Q: The target is the bacterial large ribosomal subunit protein bL21: MYAIIKTGGKQYRVAEGDVITIEKLEAAAEESVTFDEVLTVVNDGDVKVGAPLVDGAKVTGKVLEHGKAKKILVFKYKAKSNYRRRQGHRQPFTKVRIESIQA

The starting binder is: SAEEEAYEFAEGVLEYAGKYMDAGEYERARNLVLYLLEKAQADGNYYLAFLLNQVWNFVEDLKAEHEHQ

Co-folded model of the target and the binder:
């Protein structure tokens, strides 16, 4: 089972036990957080697609640490007709362990 | 360093996914990135997983643009 969540304007594919690095949250280390913006939940053969959010779906996690700024990708994609997107500078991040996906 | 290696690996994944998208195989590009993202999480390489999530978002954006021609 996995979910697609949106936080800090970005999407993340998450499963229980995953450690994700996301846009900095205000919560302190060891605090629980809830991600209410769940776009999709996939459970084996069952797919719930939000319009835009999946009703009643919640993803909970635990803040592990706030990280130092990390280098992010600069998209240098070689194709004449394709859009190239340049991501910004290093930014503060929060590491979160995904503890449960409720759908 | 491990961070430099992860960054270079993710750039390579982006290039490979780009070749699939250039060939119109957007779903194949998406599936490649998701597979490698899952593997990075299983390996505990969370910086690589973070970078691959960025690649996945980029692929999804281009796939959506293609579908909305």

All structures and binding effects here are computed rather than measured, and may be mistaken.

What does p.Leu62Tyr do to binding strength?

A: Predicted binding is essentially unaffected. Neither version of this helix 3 position gives a reliable placement on the target, so the starting design stays.

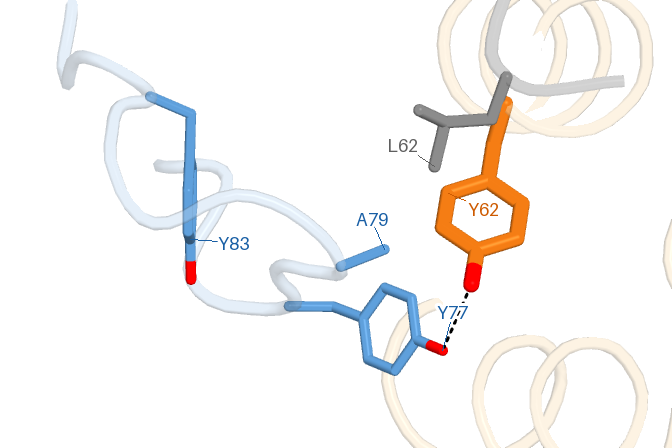
The p.Leu62Tyr swap near target Tyr77, Ala79 and Tyr83, with the old side chain gray, the new one orange and target residues blue. Only one of the repeated predictions is pictured each time, with dashes for its possible hydrogen bonds; some don't hold up in repeat predictions, and the text doesn't count them.

Q: Would p.Gln41Tyr be a gain or a loss?

A: Neither, as modelled. An aromatic ring here in helix 2 leaves the binder's position uncertain, and it isn't kept.

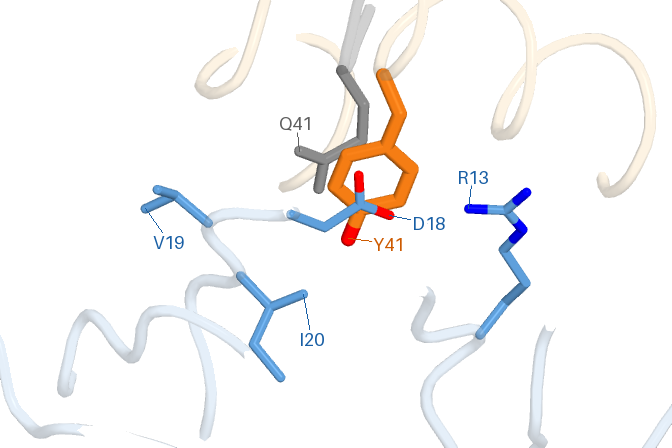
The p.Gln41Tyr swap with target Arg13, Asp18, Val19 and Ile20.

Q: Characterise the outcome of p.Met21Leu/p.Phe58Trp.

A: Predicted binding is about unchanged. These swaps in helices 1 and 3 keep both positions hydrophobic, and the binder still doesn't dock convincingly. Neither carries forward.

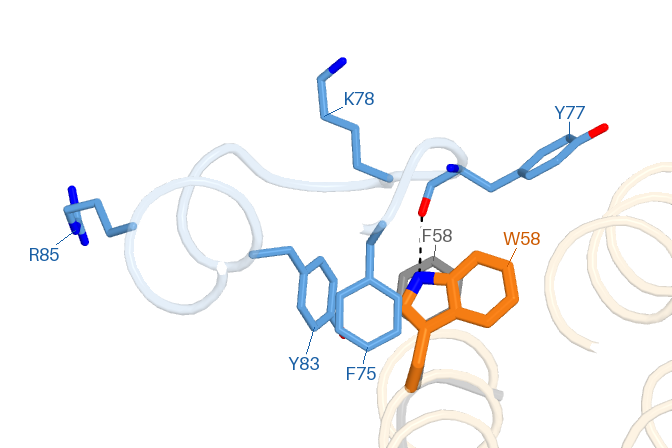
The p.Phe58Trp swap with target Phe75, Tyr77 and Tyr83.

Q: Should p.Asn53Arg be avoided?

A: Yes, predicted binding drops. The swap adds a long, positive side chain to helix 3, but with no dependable pose before or after, contacts can't explain the loss.

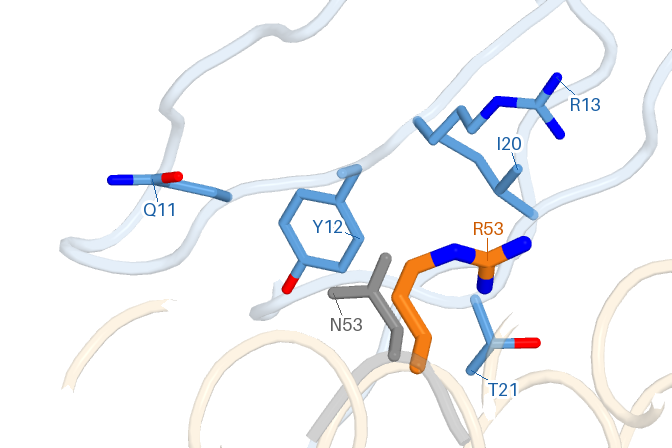
The p.Asn53Arg swap with target Gln11, Tyr12 and Arg13.

Q: I need a binder at least as good as the best design so far. Does p.Gln54Glu clear that bar?

A: Yes, and it is predicted to surpass it. The binder now has a credible pose, with its Glu54 in helix 3 lying against target Lys10 in a salt bridge. Glutamate is shaped much like glutamine, so the negative charge probably makes the difference. The swap is kept.

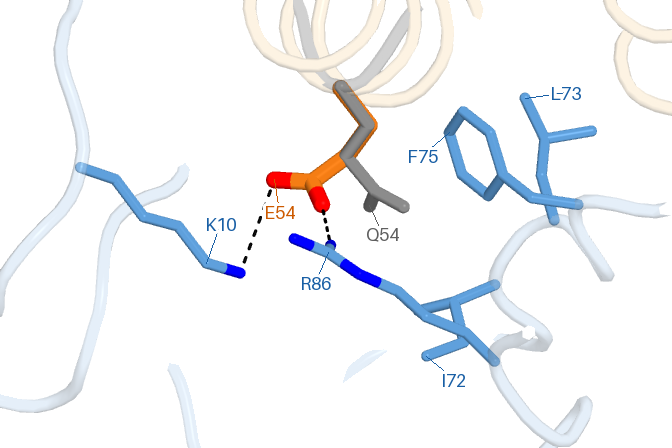
The p.Gln54Glu swap with target Lys10, Ile72 and Leu73.

Q: Does p.Leu51Ser improve binding, or is it a liability?

A: It improves predicted binding and is kept. In helix 3, binder Leu51 rested on target Leu73, whereas serine sits against target Ile72 and hydrogen-bonds to its backbone. The pose shifts: binder Tyr7 gives up its hold on target residues 72 to 74, while binder Glu3 engages target Ala69, Lys70 and Arg90. A small polar residue may let the helix settle against this loop.

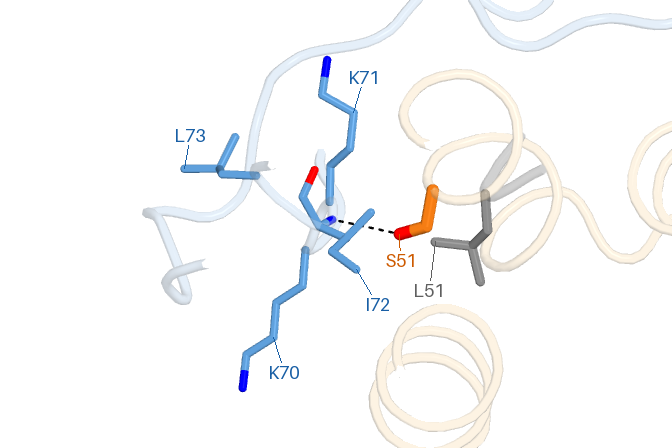
The p.Leu51Ser swap with target Lys71, Ile72 and Leu73.

Q: Identify the impact of p.Phe58His.

A: Computed binding strength decreases, so phenylalanine stays. Binder Phe58 touches target Val74, Lys76 and Tyr83, while histidine keeps only Val74, adding a hydrogen bond to its backbone. Binder Glu3 and Tyr7 lose packing too. A polar ring may suit this partly greasy patch poorly.

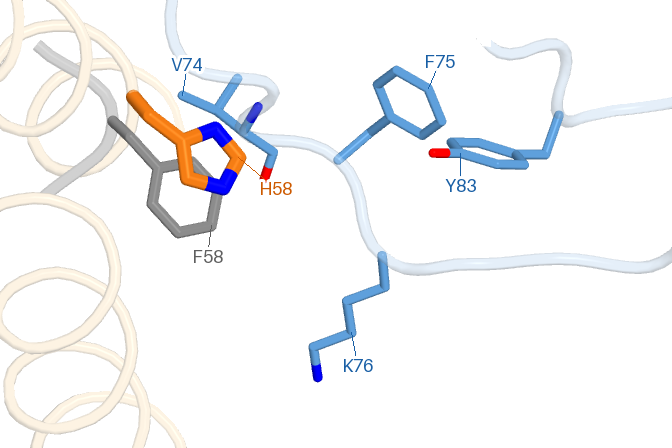
The p.Phe58His swap with target Val74, Lys76 and Tyr83.

Q: Is p.Glu3Arg a gain or a loss?

A: A predicted loss, so it is dropped. Both residues reach from helix 1 to target Ala69 and Lys70, but glutamate's salt bridge with target Arg90 gives way to positive charge facing positive charge. That repulsion is a likely cause. Binder Asp22 also loses its hydrogen bonds to target Ser81 and Tyr83.

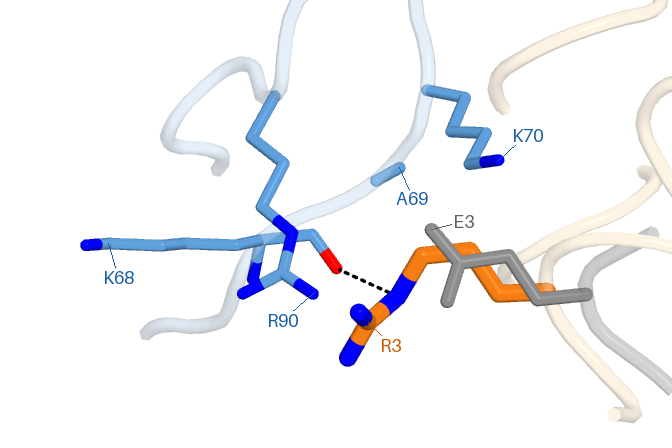
The p.Glu3Arg swap with target Lys68, Ala69, Lys70 and Arg90.

Q: How does binding fare with p.Leu62Phe?

A: It is predicted to be impaired, and leucine stays. Binder Leu62 leans on target Tyr83, but phenylalanine meets target Tyr77 instead, and helix 1 loses contacts with target Lys70, Lys71 and Ser81. The ring may disturb the fit of this pose; tyrosine's neutral result came before there was a settled pose to disturb.

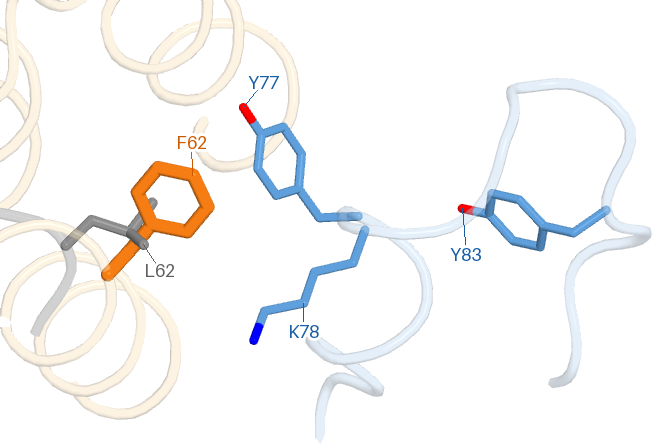
The p.Leu62Phe swap with target Tyr77, Lys78 and Tyr83.

Q: Should I steer clear of p.Val55Ile?

A: No, it boosts predicted binding and carries forward. In helix 3, binder Val55 only grazes target Ile72, while isoleucine, one carbon larger, packs against it. The closer hydrophobic fit apparently outweighs binder Asp22 losing its hydrogen bonds to target Ser81.

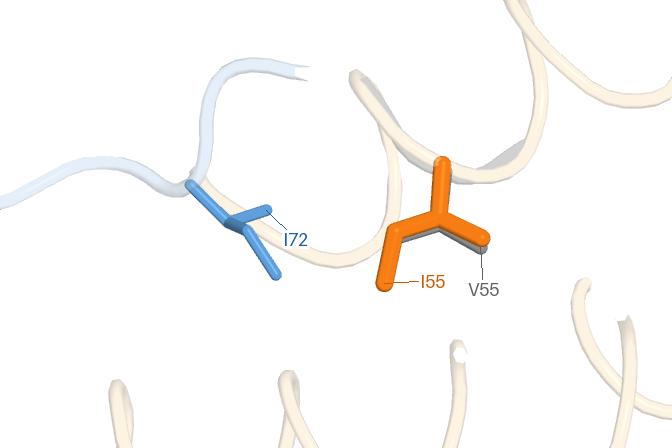
The p.Val55Ile swap with target Ile72.

Q: Does p.Leu14Tyr/p.Glu54Ile at least match the best design so far?

A: No, it is predicted to fall far short, and both swaps are dropped. In helix 1, binder Leu14 contacts target Ile72 and Val74; tyrosine keeps Val74 and hydrogen-bonds to the backbone of target Phe75. Binder Ile54 still packs on that loop but cannot make glutamate's salt bridges with target Lys10 and Lys71. Losing them plausibly hurts, though this step can't divide the blame.

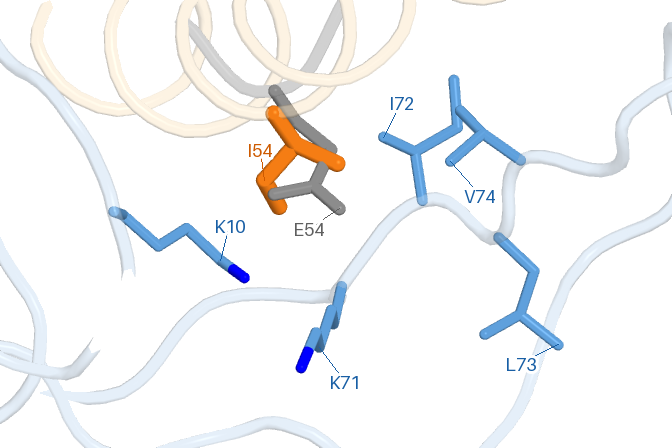
The p.Glu54Ile swap with target Lys10, Lys71, Ile72 and Val74.

Q: Is p.Gln41Arg/p.Phe58Val an improvement or a liability?

A: A predicted improvement, and both are kept. Binder Gln41 hardly reaches the target's strands, whereas arginine hydrogen-bonds to the backbone of target Arg13 and lies on Ile20. Binder Val58 retains target Val74 but gives up phenylalanine's contacts with Phe75, Lys76 and Tyr83. Binder Ala10 and Glu11 also come to touch target Ile72. Arginine's reach may help, but neither swap can be credited alone.

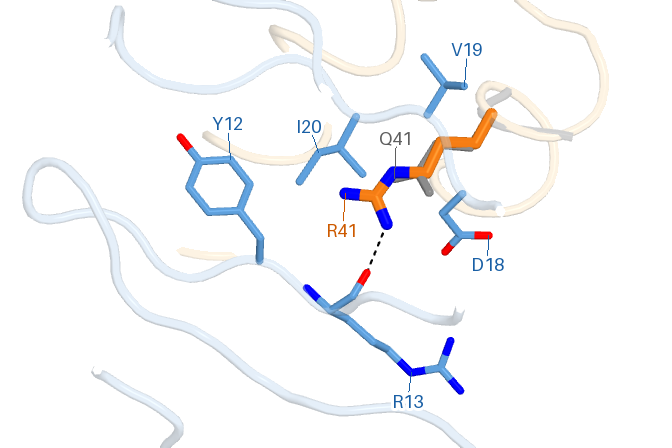
The p.Gln41Arg swap with target Arg13, Asp18 and Ile20.

Q: What is the impact of p.Asn57Gln?

A: Predicted binding strength decreases sharply, so asparagine stays. Both residues in helix 3 touch target Gln11 and hydrogen-bond to its backbone, and glutamine also meets target Lys10. The contacts don't explain so large a drop.

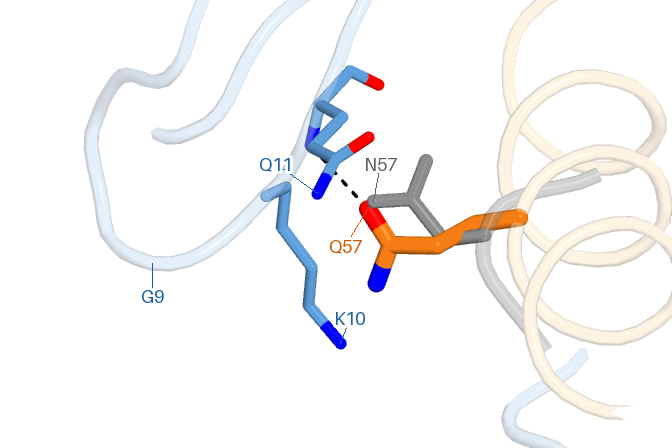
The p.Asn57Gln swap with target Gly9, Lys10 and Gln11.

Q: Would p.Leu14Ile be a gain or a loss?

A: A large loss in the prediction, so it is discarded. At this stage binder Leu14 just brushes target Ile72 and Val74. Isoleucine packs on Ile72, but binder Glu11 loses its contact there, and binder Glu4 its salt bridge with target Lys70. Branching close to the backbone may unsettle how helix 1 sits.

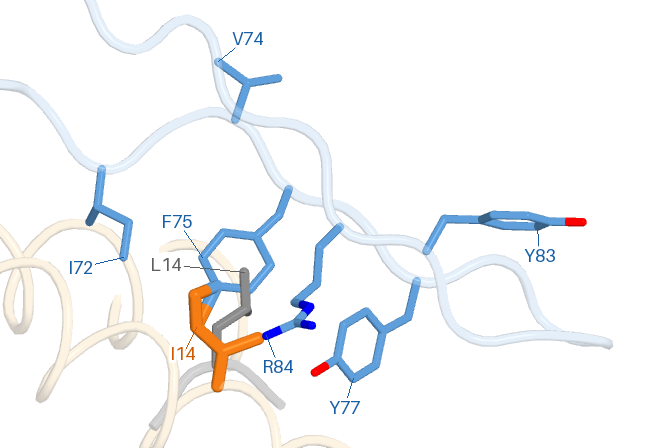
The p.Leu14Ile swap with target Ile72, Val74 and Tyr83.

Q: Characterise the outcome of p.Glu15Ala/p.Arg41Lys.

A: Improved binding is predicted, and both are kept. Binder position 15 in helix 1 makes no lasting target contact with either residue. Binder Lys41 preserves the hydrogen bond to target Arg13's backbone and trades packing on Ile20 for a salt bridge with Asp18. Binder Tyr7 gains a hydrogen bond to target Gly88's backbone. The new charge pair is a plausible contributor, but the swaps aren't tested separately.

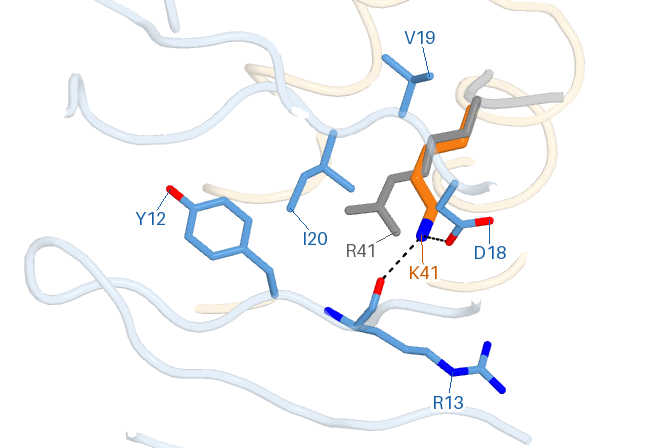
The p.Arg41Lys swap with target Arg13, Asp18 and Ile20.

Q: Should p.Glu4Gly be avoided?

A: Not necessarily; it's about neutral in the prediction. Binder Glu4 in helix 1 forms a salt bridge with target Lys70, while glycine makes no stable contact, suggesting that this bridge adds little. With nothing gained, glutamate stays.

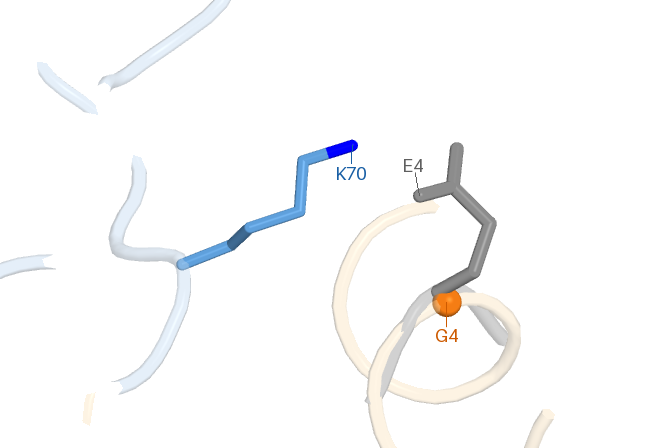
The p.Glu4Gly swap with target Lys70.

Q: Which design comes out best overall?

A: The one carrying p.Glu15Ala/p.Gln41Lys/p.Leu51Ser/p.Gln54Glu/p.Val55Ile/p.Phe58Val. It has a confidently modelled interface and is predicted to bind far better than the start.

Its sequence is: SAEEEAYEFAEGVLAYAGKYMDAGEYERARNLVLYLLEKAKADGNYYLAFSLNEIWNVVEDLKAEHEHQ

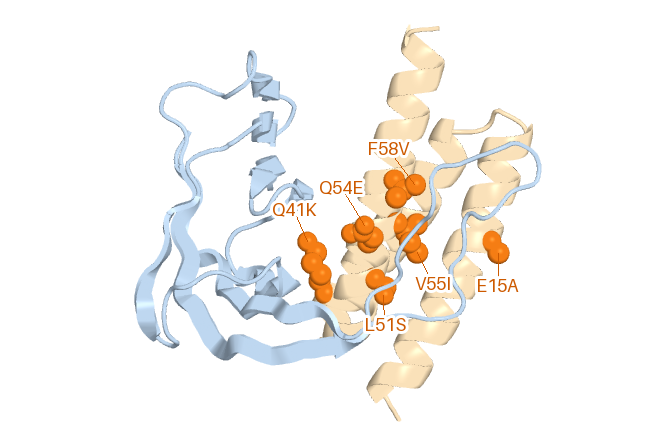
The whole final complex, with the target pale blue, the binder pale orange and side chains that differ from the start as orange spheres.

Q: What does this target want from a binder?

A: The predictions favor well-placed charges around a close fit to target Ile72. Binder Glu54 pairs with target Lys10 and Lys71, and binder Glu3 with target Arg90. Binder Lys41 supplies the opposite charge for target Asp18, though its evidence comes from paired swaps.

At target Ile72, they favor small, polar binder Ser51 bonding to the backbone and hydrophobic Ile55 against the side chain, with binder Leu14 and Val58 covering target Val74. Binder Asn53 and Asn57 hydrogen-bond to the backbone of target Gln11. Binder Tyr7, Phe50 and Trp56 provide broad aromatic packing, but no step tests them.

The predictions disfavor arginine at binder positions 3 and 53, histidine at 58, phenylalanine at 62, and tyrosine at 14 together with isoleucine at 54. They weigh heavily against isoleucine at 14 and glutamine at 57, where even a conservative swap is costly.